Client: My target is a bacterial UPF0033 domain-containing protein: MSETNDQKNILPDAEIDLGEMGCGDLIIALMKALKLLKDGQVMKVRSLDSGAQADIPSWCRMRGHVFLAGPCGENNEYYYIKKGGCT

My starting design is a nanobody: ELQLVESGGGLVQAGGSLTVSCAASGRTFSDYAMAWSRQAPGKERELVAGIFINGRTRYADTVKGRFTISRDNAKNTLYLQMNSLKPEDTAMYYCAANALNLIPPGGPADYWGQGTQVTVSG

In silico complex, binder last:
Amino acid sequence: MSETNDQKNILPDAEIDLGEMGCGDLIIALMKALKLLKDGQVMKVRSLDSGAQADIPSWCRMRGHVFLAGPCGENNEYYYIKKGGCT
Amino acid sequence: ELQLVESGGGLVQAGGSLTVSCAASGRTFSDYAMAWSRQAPGKERELVAGIFINGRTRYADTVKGRFTISRDNAKNTLYLQMNSLKPEDTAMYYCAANALNLIPPGGPADYWGQGTQVTVSG
Repeated sequence: MSETNDQKNILPDAEIDLGEMGCGDLIIALMKALKLLKDGQVMKVRSLDSGAQADIPSWCRMRGHVFLAGPCGENNEYYYIKKGGCT
Repeated sequence: ELQLVESGGGLVQAGGSLTVSCAASGRTFSDYAMAWSRQAPGKERELVAGIFINGRTRYADTVKGRFTISRDNAKNTLYLQMNSLKPEDTAMYYCAANALNLIPPGGPADYWGQGTQVTVSG
């Protein structure tokens, strides 16, 4: 269930570490990374950018991807996205 | 262009160990996330292990605890130490690199090596 944010069963197919990358660069990197996935595959994203909490879910909604969870992890640094649709 | 050349594959008995290596040239190795993927005949390529630019690692569940990925940026070399090998580990092992600090799902990457065959008998 995508509405359950306990991270117990989110199995990522890929992981990207964006570090402190912010704003537009973060979004461009996500666009490039998701092109390498098939529809329905899950990306685990590490981001230390303070804006990622708002930017990642908003971007997913705008592009038709599914925001599964985040921030989570020991330092609230992980986000999970499921690739949706064709781009 | 980054060029990747794997070596060290071979035949090994079940329960044995093997180290495969990937030599990188043509560009700065330390700017890339690196991964090992494998493909058995008739199966899709799958991620085995990845290592980010900062050295954080990630492993497939099927190899966790048995395999160790490492990188030596001074030698431009990626390693995979494989212990407690099983017949199920038999596959062509590929080195892969990504400029986005990305460990992708076993298929696409910016650069791939030619592969080195690992065969586990038993």

How does it sit, numbering each chain sequentially?

Consultant: The structures and outcomes here, however plausible, are computed rather than measured. The nanobody's CDR3 runs along a target strand, its Asn101 and Ile103 pairing backbone to backbone with target Asp17 and Glu15. Its Leu100, Leu102 and Pro108 lean on the target helix carrying Lys32 and Leu36. In CDR2, Phe52 covers the strand, while Arg56 and Arg58 form salt bridges to its acidic side chains. Each mutant is compared with the parent, the best design so far.

Client: What does p.Phe52Gly/p.Ala99Asp/p.Pro105Ile do?

Consultant: It is far less likely to bind, by the model, so the parent stays. Glycine removes the ring covering target Glu15, Ile16 and Asp17, a plausible cost. But no reliable pose emerges, and the three replacements cannot be separated.

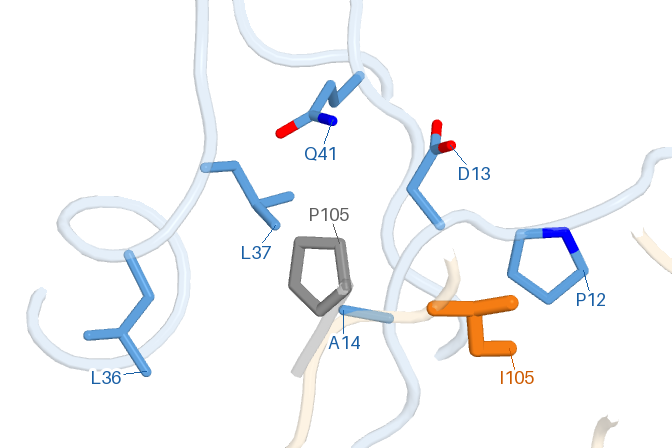
The p.Pro105Ile replacement near target Asp13, Ala14 and Gln41, with the old side chain gray, the new one orange and target residues blue. Each close-up shows one of several predicted models, with close polar atoms joined by dashes; some don't hold up in repeat predictions, and the text doesn't count them.

Client: And p.Asn98Met?

Consultant: This mutant is predicted to bind more tightly and becomes the parent. Methionine, like asparagine, only grazes target Leu36, but binder Leu100 gains contact with target Ile16 and Ala33. A nonpolar neighbor may help it settle there.

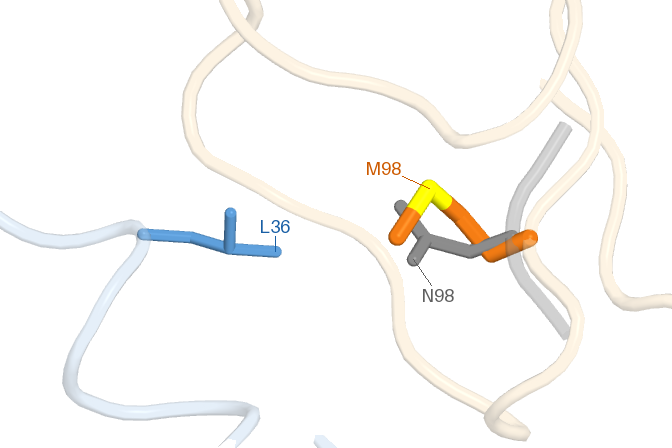
The p.Asn98Met replacement beside target Leu36.

Client: What about p.Arg56Val/p.Asn101Lys/p.Pro104Phe/p.Pro105Lys?

Consultant: Predicted binding is much weaker, and nothing carries forward. In the parent, Arg56 forms salt bridges with target Glu15 and Asp17, and binder Asn101 hydrogen-bonds to the latter. Disturbing these may matter, though the mutant has no dependable placement to inspect.

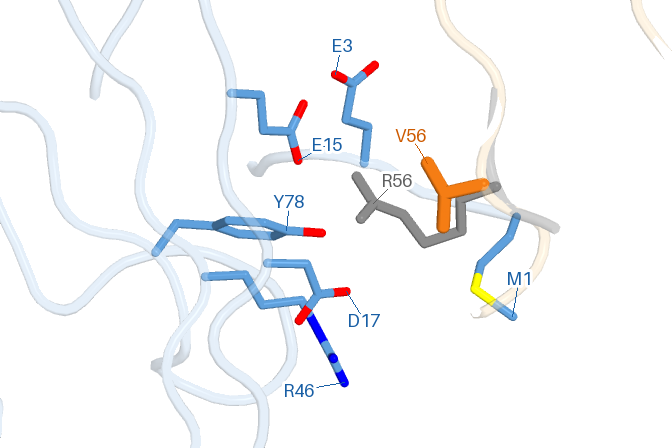
The p.Arg56Val replacement overlaid on the parent's pose, near target Glu15 and Asp17.

Client: How does p.Phe52Leu/p.Arg56Asn/p.Ile103Thr fare?

Consultant: By the model, it is much less likely to bind, and it is dropped. Its pose is uncertain. Losing both the aromatic ring and a positive charge facing target Glu15 and Asp17 could explain that, and threonine might also unsettle the backbone pairing.

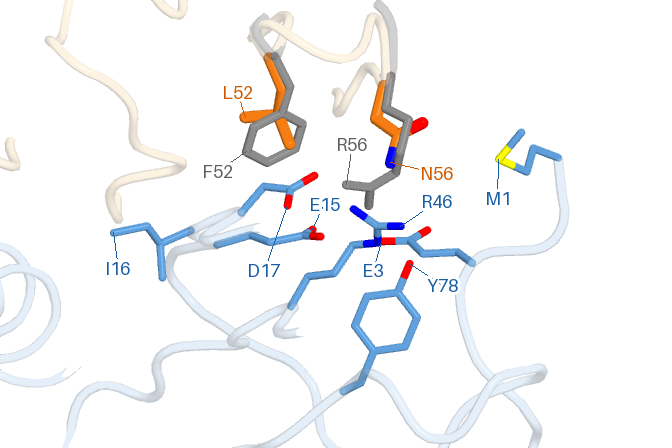
The p.Arg56Asn/p.Phe52Leu replacements overlaid on the parent's pose, near target Glu15, Ile16 and Asp17.

Client: And p.Tyr32Asn/p.Pro104Ile/p.Pro105Ile/p.Gly106His?

Consultant: Tighter binding is predicted, making this the parent. The prolines only skim the target, whereas Ile104 rests against target Leu36, and binder Ile105 and His106 both form backbone hydrogen bonds with target Asp13. Proline lacks a backbone NH, so replacing it plausibly extends the strand pairing. Binder position 32 makes no lasting contact either way, and no single replacement can take the credit.

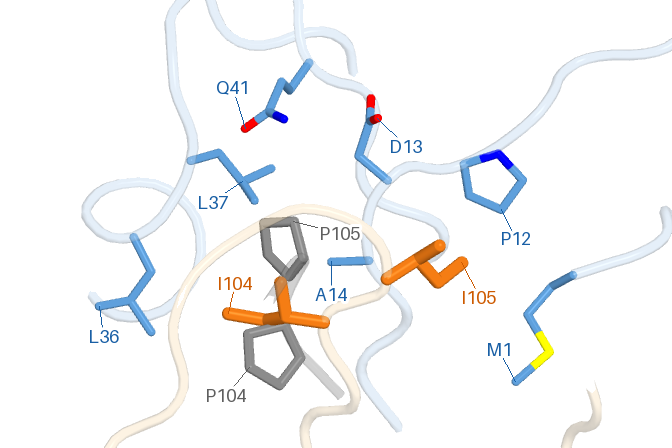
The p.Pro105Ile/p.Pro104Ile replacements near target Pro12, Asp13 and Leu36.

Client: What happens with p.Arg58His/p.Ile104Pro/p.Ile105Pro?

Consultant: It is predicted to bind far more weakly, so the parent stands. His58 lacks arginine's salt bridge to target Glu15, binder Pro104 gives up target Leu36, and binder positions 105 and 106 lose their hydrogen bonds to target Asp13. That fits prolines interrupting the pairing, without isolating them.

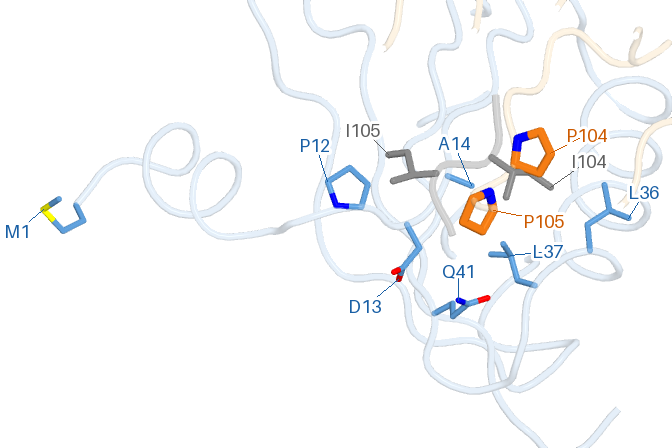
The p.Ile105Pro/p.Ile104Pro replacements near target Asp13, Ala14 and Leu36.

Client: And p.Phe52His/p.Arg58Tyr/p.Leu100Gln/p.Pro108Ala?

Consultant: The model makes binding far less likely, and the mutant is set aside. No convincing pose appears. The parent's Phe52 covers the target strand and its Leu100 touches target Ile16, Lys32 and Ala33, so more polar side chains may suit these spots poorly.

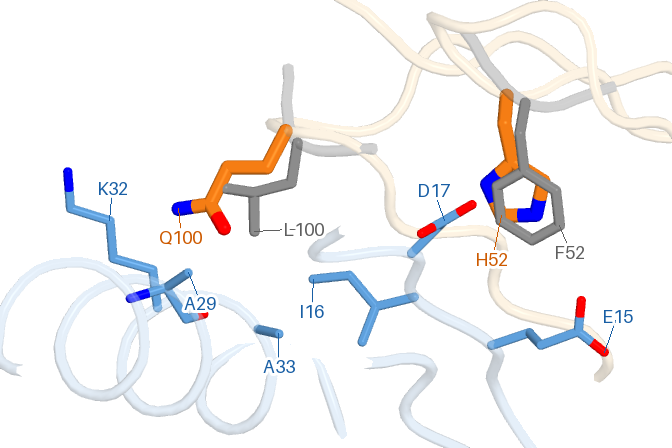
The p.Phe52His/p.Leu100Gln replacements near target Glu15, Ile16, Lys32 and Ala33.

Client: What of p.Ile104Pro/p.Ile105Phe/p.His106Gly?

Consultant: Weaker binding is predicted, so it is not kept. Phe105 retains the backbone bond to target Asp13 and spreads along the strand. However, binder Pro104 loses target Leu36, and binder Gly106 loses histidine's hydrogen bonds, which may outweigh the added packing.

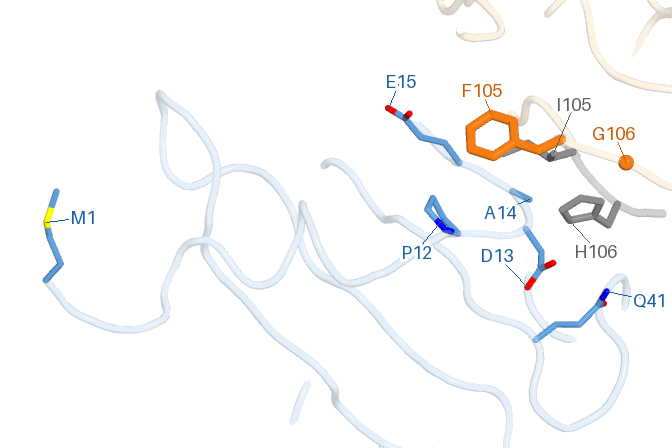
The p.Ile105Phe/p.His106Gly replacements near target Asp13, Ala14 and Gln41.

Client: And p.Asp31Asn/p.Arg58Tyr/p.Ala109Tyr?

Consultant: This one is more likely to bind, by the model, and takes over as parent. None of the new residues touches the target steadily. Replacing Arg58 sacrifices a salt bridge to target Glu15 but removes a positive charge near target Lys44. Binder Met98 and Pro108 now meet target Leu36, and binder Leu102 meets target Ala33, while binder His106 loses its bonds to target Asp13. The benefit may be indirect; the contacts do not settle its source.

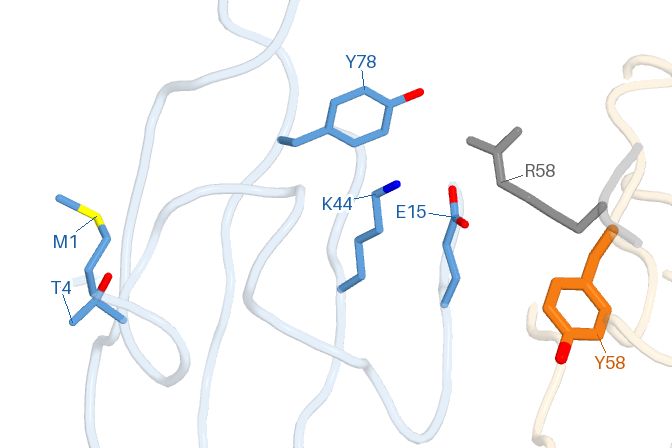
The p.Arg58Tyr replacement near target Glu15, Lys44 and Tyr78.

Client: How about p.Leu100Val/p.Asn101Val/p.Ile104Leu?

Consultant: It is predicted to bind much more weakly and is discarded. Without a trustworthy pose, I can only infer that Val100 falls short of target Ala29, Lys32 and Ala33, or that binder Val101 misses asparagine's side-chain hydrogen bond to target Asp17.

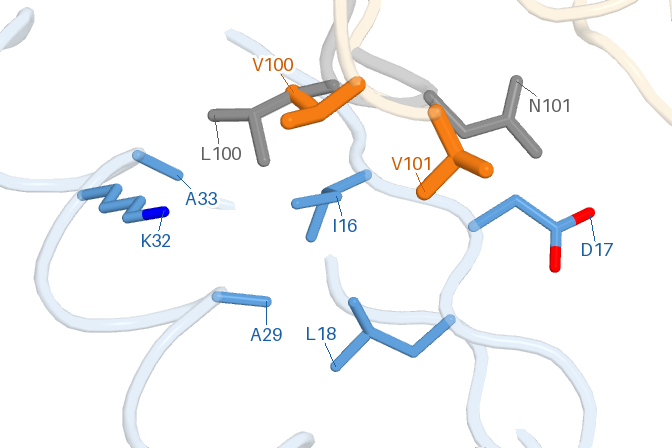
The p.Asn101Val/p.Leu100Val replacements overlaid on the parent's pose, near target Asp17, Ala29 and Ala33.

Client: And p.Leu100His/p.Asn101Met/p.Ile104Asn?

Consultant: Binding is far less likely, by the model, so the parent remains. The mutant cannot be placed with confidence. Two nonpolar residues facing the target helix turn polar, while a hydrogen-bonding one facing the strand turns nonpolar, possibly mismatching both surfaces.

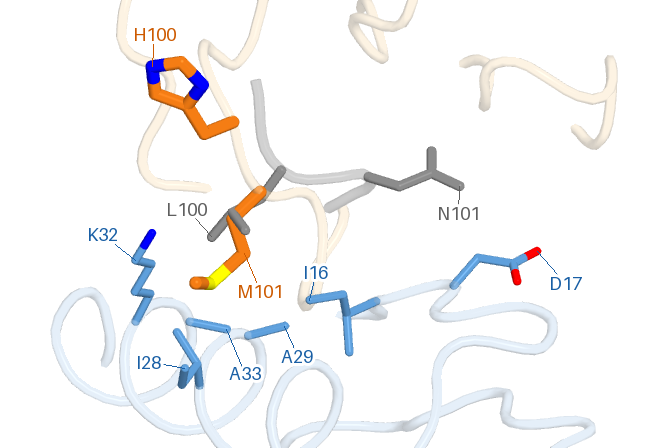
The p.Asn101Met/p.Leu100His replacements overlaid on the parent's pose, near target Asp17, Lys32 and Ala33.

Client: What does p.Asn101Lys do alone?

Consultant: Much weaker binding is predicted, and it is not retained. Asparagine holds the backbone of target Asp17 through both its backbone and its side chain, whereas lysine merely brushes the area. Binder Met98 and Ile104 also lose their packing against target Leu36. A short, well-placed amide apparently matters more here than a charge opposite to aspartate's.

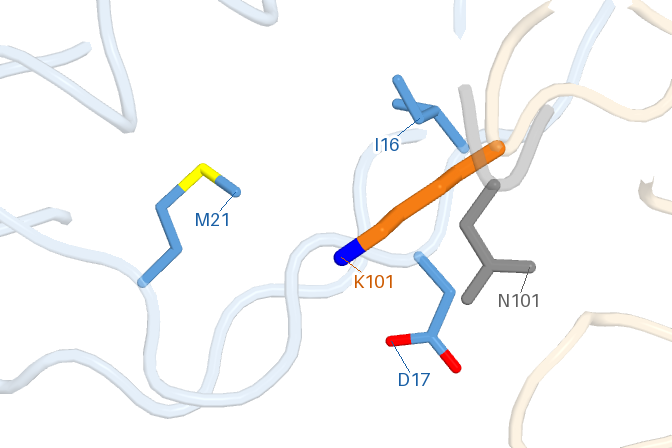
The p.Asn101Lys replacement near target Ile16, Asp17 and Met21.

Client: And p.Ile105Asn?

Consultant: It is about as likely to bind, by the model, leaving the parent in place. Asparagine keeps isoleucine's backbone bond to target Asp13 and adds a hydrogen bond to the backbone of target Pro12. This suggests the main chain does most of the work here.

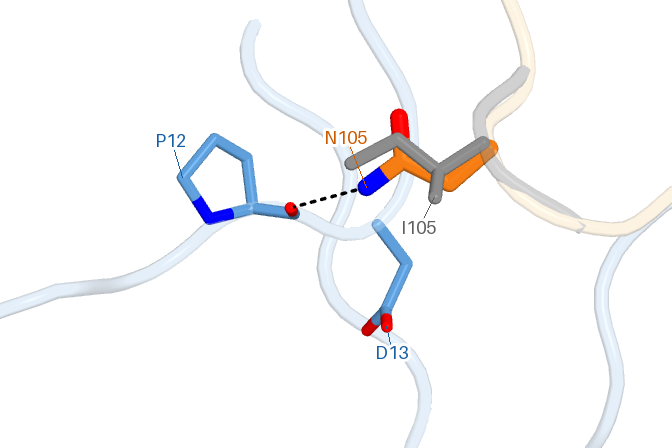
The p.Ile105Asn replacement beside target Pro12 and Asp13.

Client: What about p.Phe52Asn/p.Asn101Met/p.Ile105Glu/p.Pro108Leu?

Consultant: The mutant is predicted to bind far more weakly and goes no further. Its pose is unresolved. It removes the ring and the amide that meet target Asp17, and puts an acid where target Asp13 could repel it; any of these may contribute.

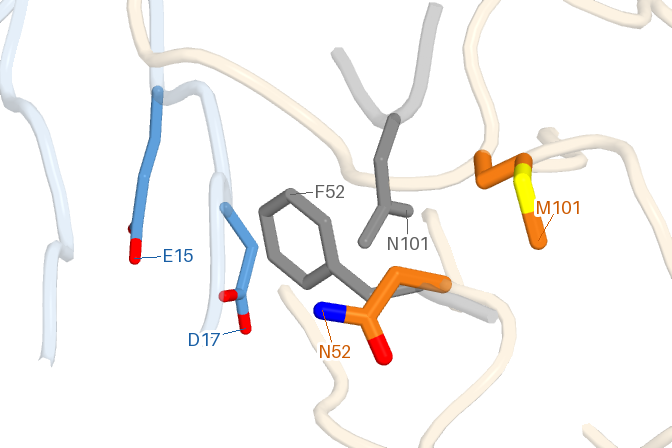
The p.Asn101Met/p.Phe52Asn replacements overlaid on the parent's pose, near target Glu15 and Asp17.

Client: And p.Leu100Tyr?

Consultant: By the model, it is much less likely to bind, so leucine stays. Leucine nestles against target Ala29, Lys32 and Ala33, while tyrosine leaves both alanines and lies against target Lys32 and Leu36. Binder Ile104 and Pro108 lose contacts too. The ring is probably too bulky for this spot.

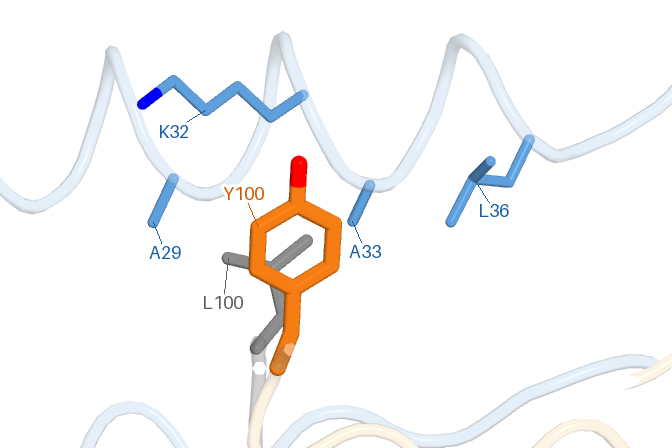
The p.Leu100Tyr replacement near target Ala29, Lys32, Ala33 and Leu36.

Client: How does p.Ile105Tyr fare?

Consultant: Predicted binding is about unchanged, and the parent is kept. Tyrosine preserves the backbone bond to target Asp13 and adds contact with target Pro12 and Ala14, while binder Pro108 slips off target Leu36. Again, the side chain at 105 seems secondary.

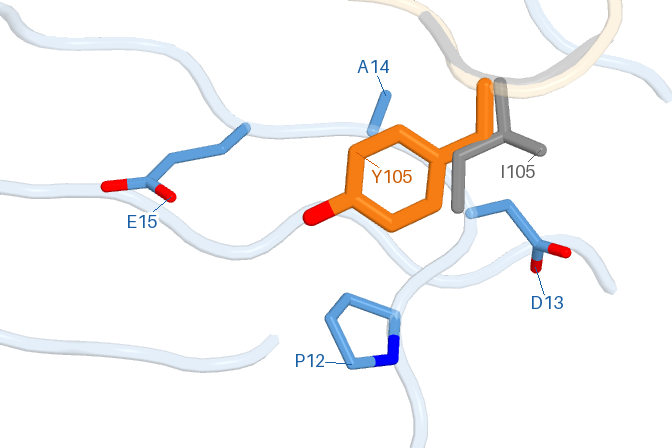
The p.Ile105Tyr replacement near target Pro12, Asp13 and Ala14.

Client: Which design is best overall?

Consultant: The one carrying p.Asp31Asn/p.Tyr32Asn/p.Arg58Tyr/p.Asn98Met/p.Pro104Ile/p.Pro105Ile/p.Gly106His/p.Ala109Tyr, which is predicted to bind far more tightly than the start: ELQLVESGGGLVQAGGSLTVSCAASGRTFSNNAMAWSRQAPGKERELVAGIFINGRTYYADTVKGRFTISRDNAKNTLYLQMNSLKPEDTAMYYCAAMALNLIIIHGPYDYWGQGTQVTVSG

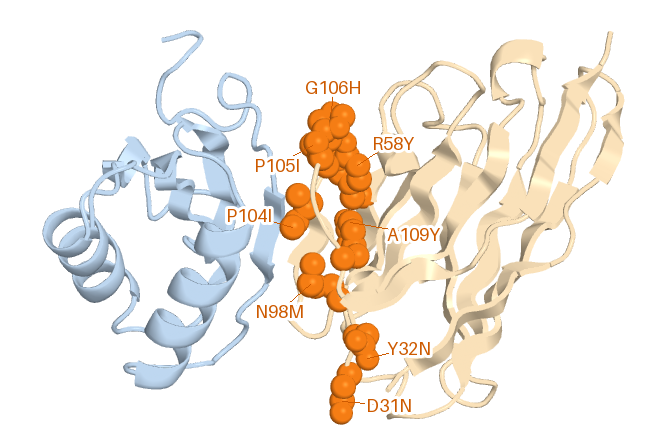
The whole final complex, target pale blue and binder pale orange, with side chains that differ from the start as orange spheres.

Client: So what does this target want from a binder?

Consultant: The predictions favor a CDR3 whose backbone at 101, 103 and 105 pairs with target Asp17, Glu15 and Asp13, with nonpolar Met98, Leu100, Leu102, Ile104 and Pro108 on the binder facing the target helix. Single replacements support asparagine at 101, leucine at 100 and methionine at 98, while 105 accepts isoleucine, asparagine or tyrosine.

In CDR2, they favor aromatic Phe52 and positive Arg56 over the acidic strand, though that evidence comes only from combined replacements. The salt bridge from binder Arg58 appears dispensable. They argue against lysine at 101, tyrosine at 100 and, less certainly, polar residues at 100 or prolines at 104 and 105.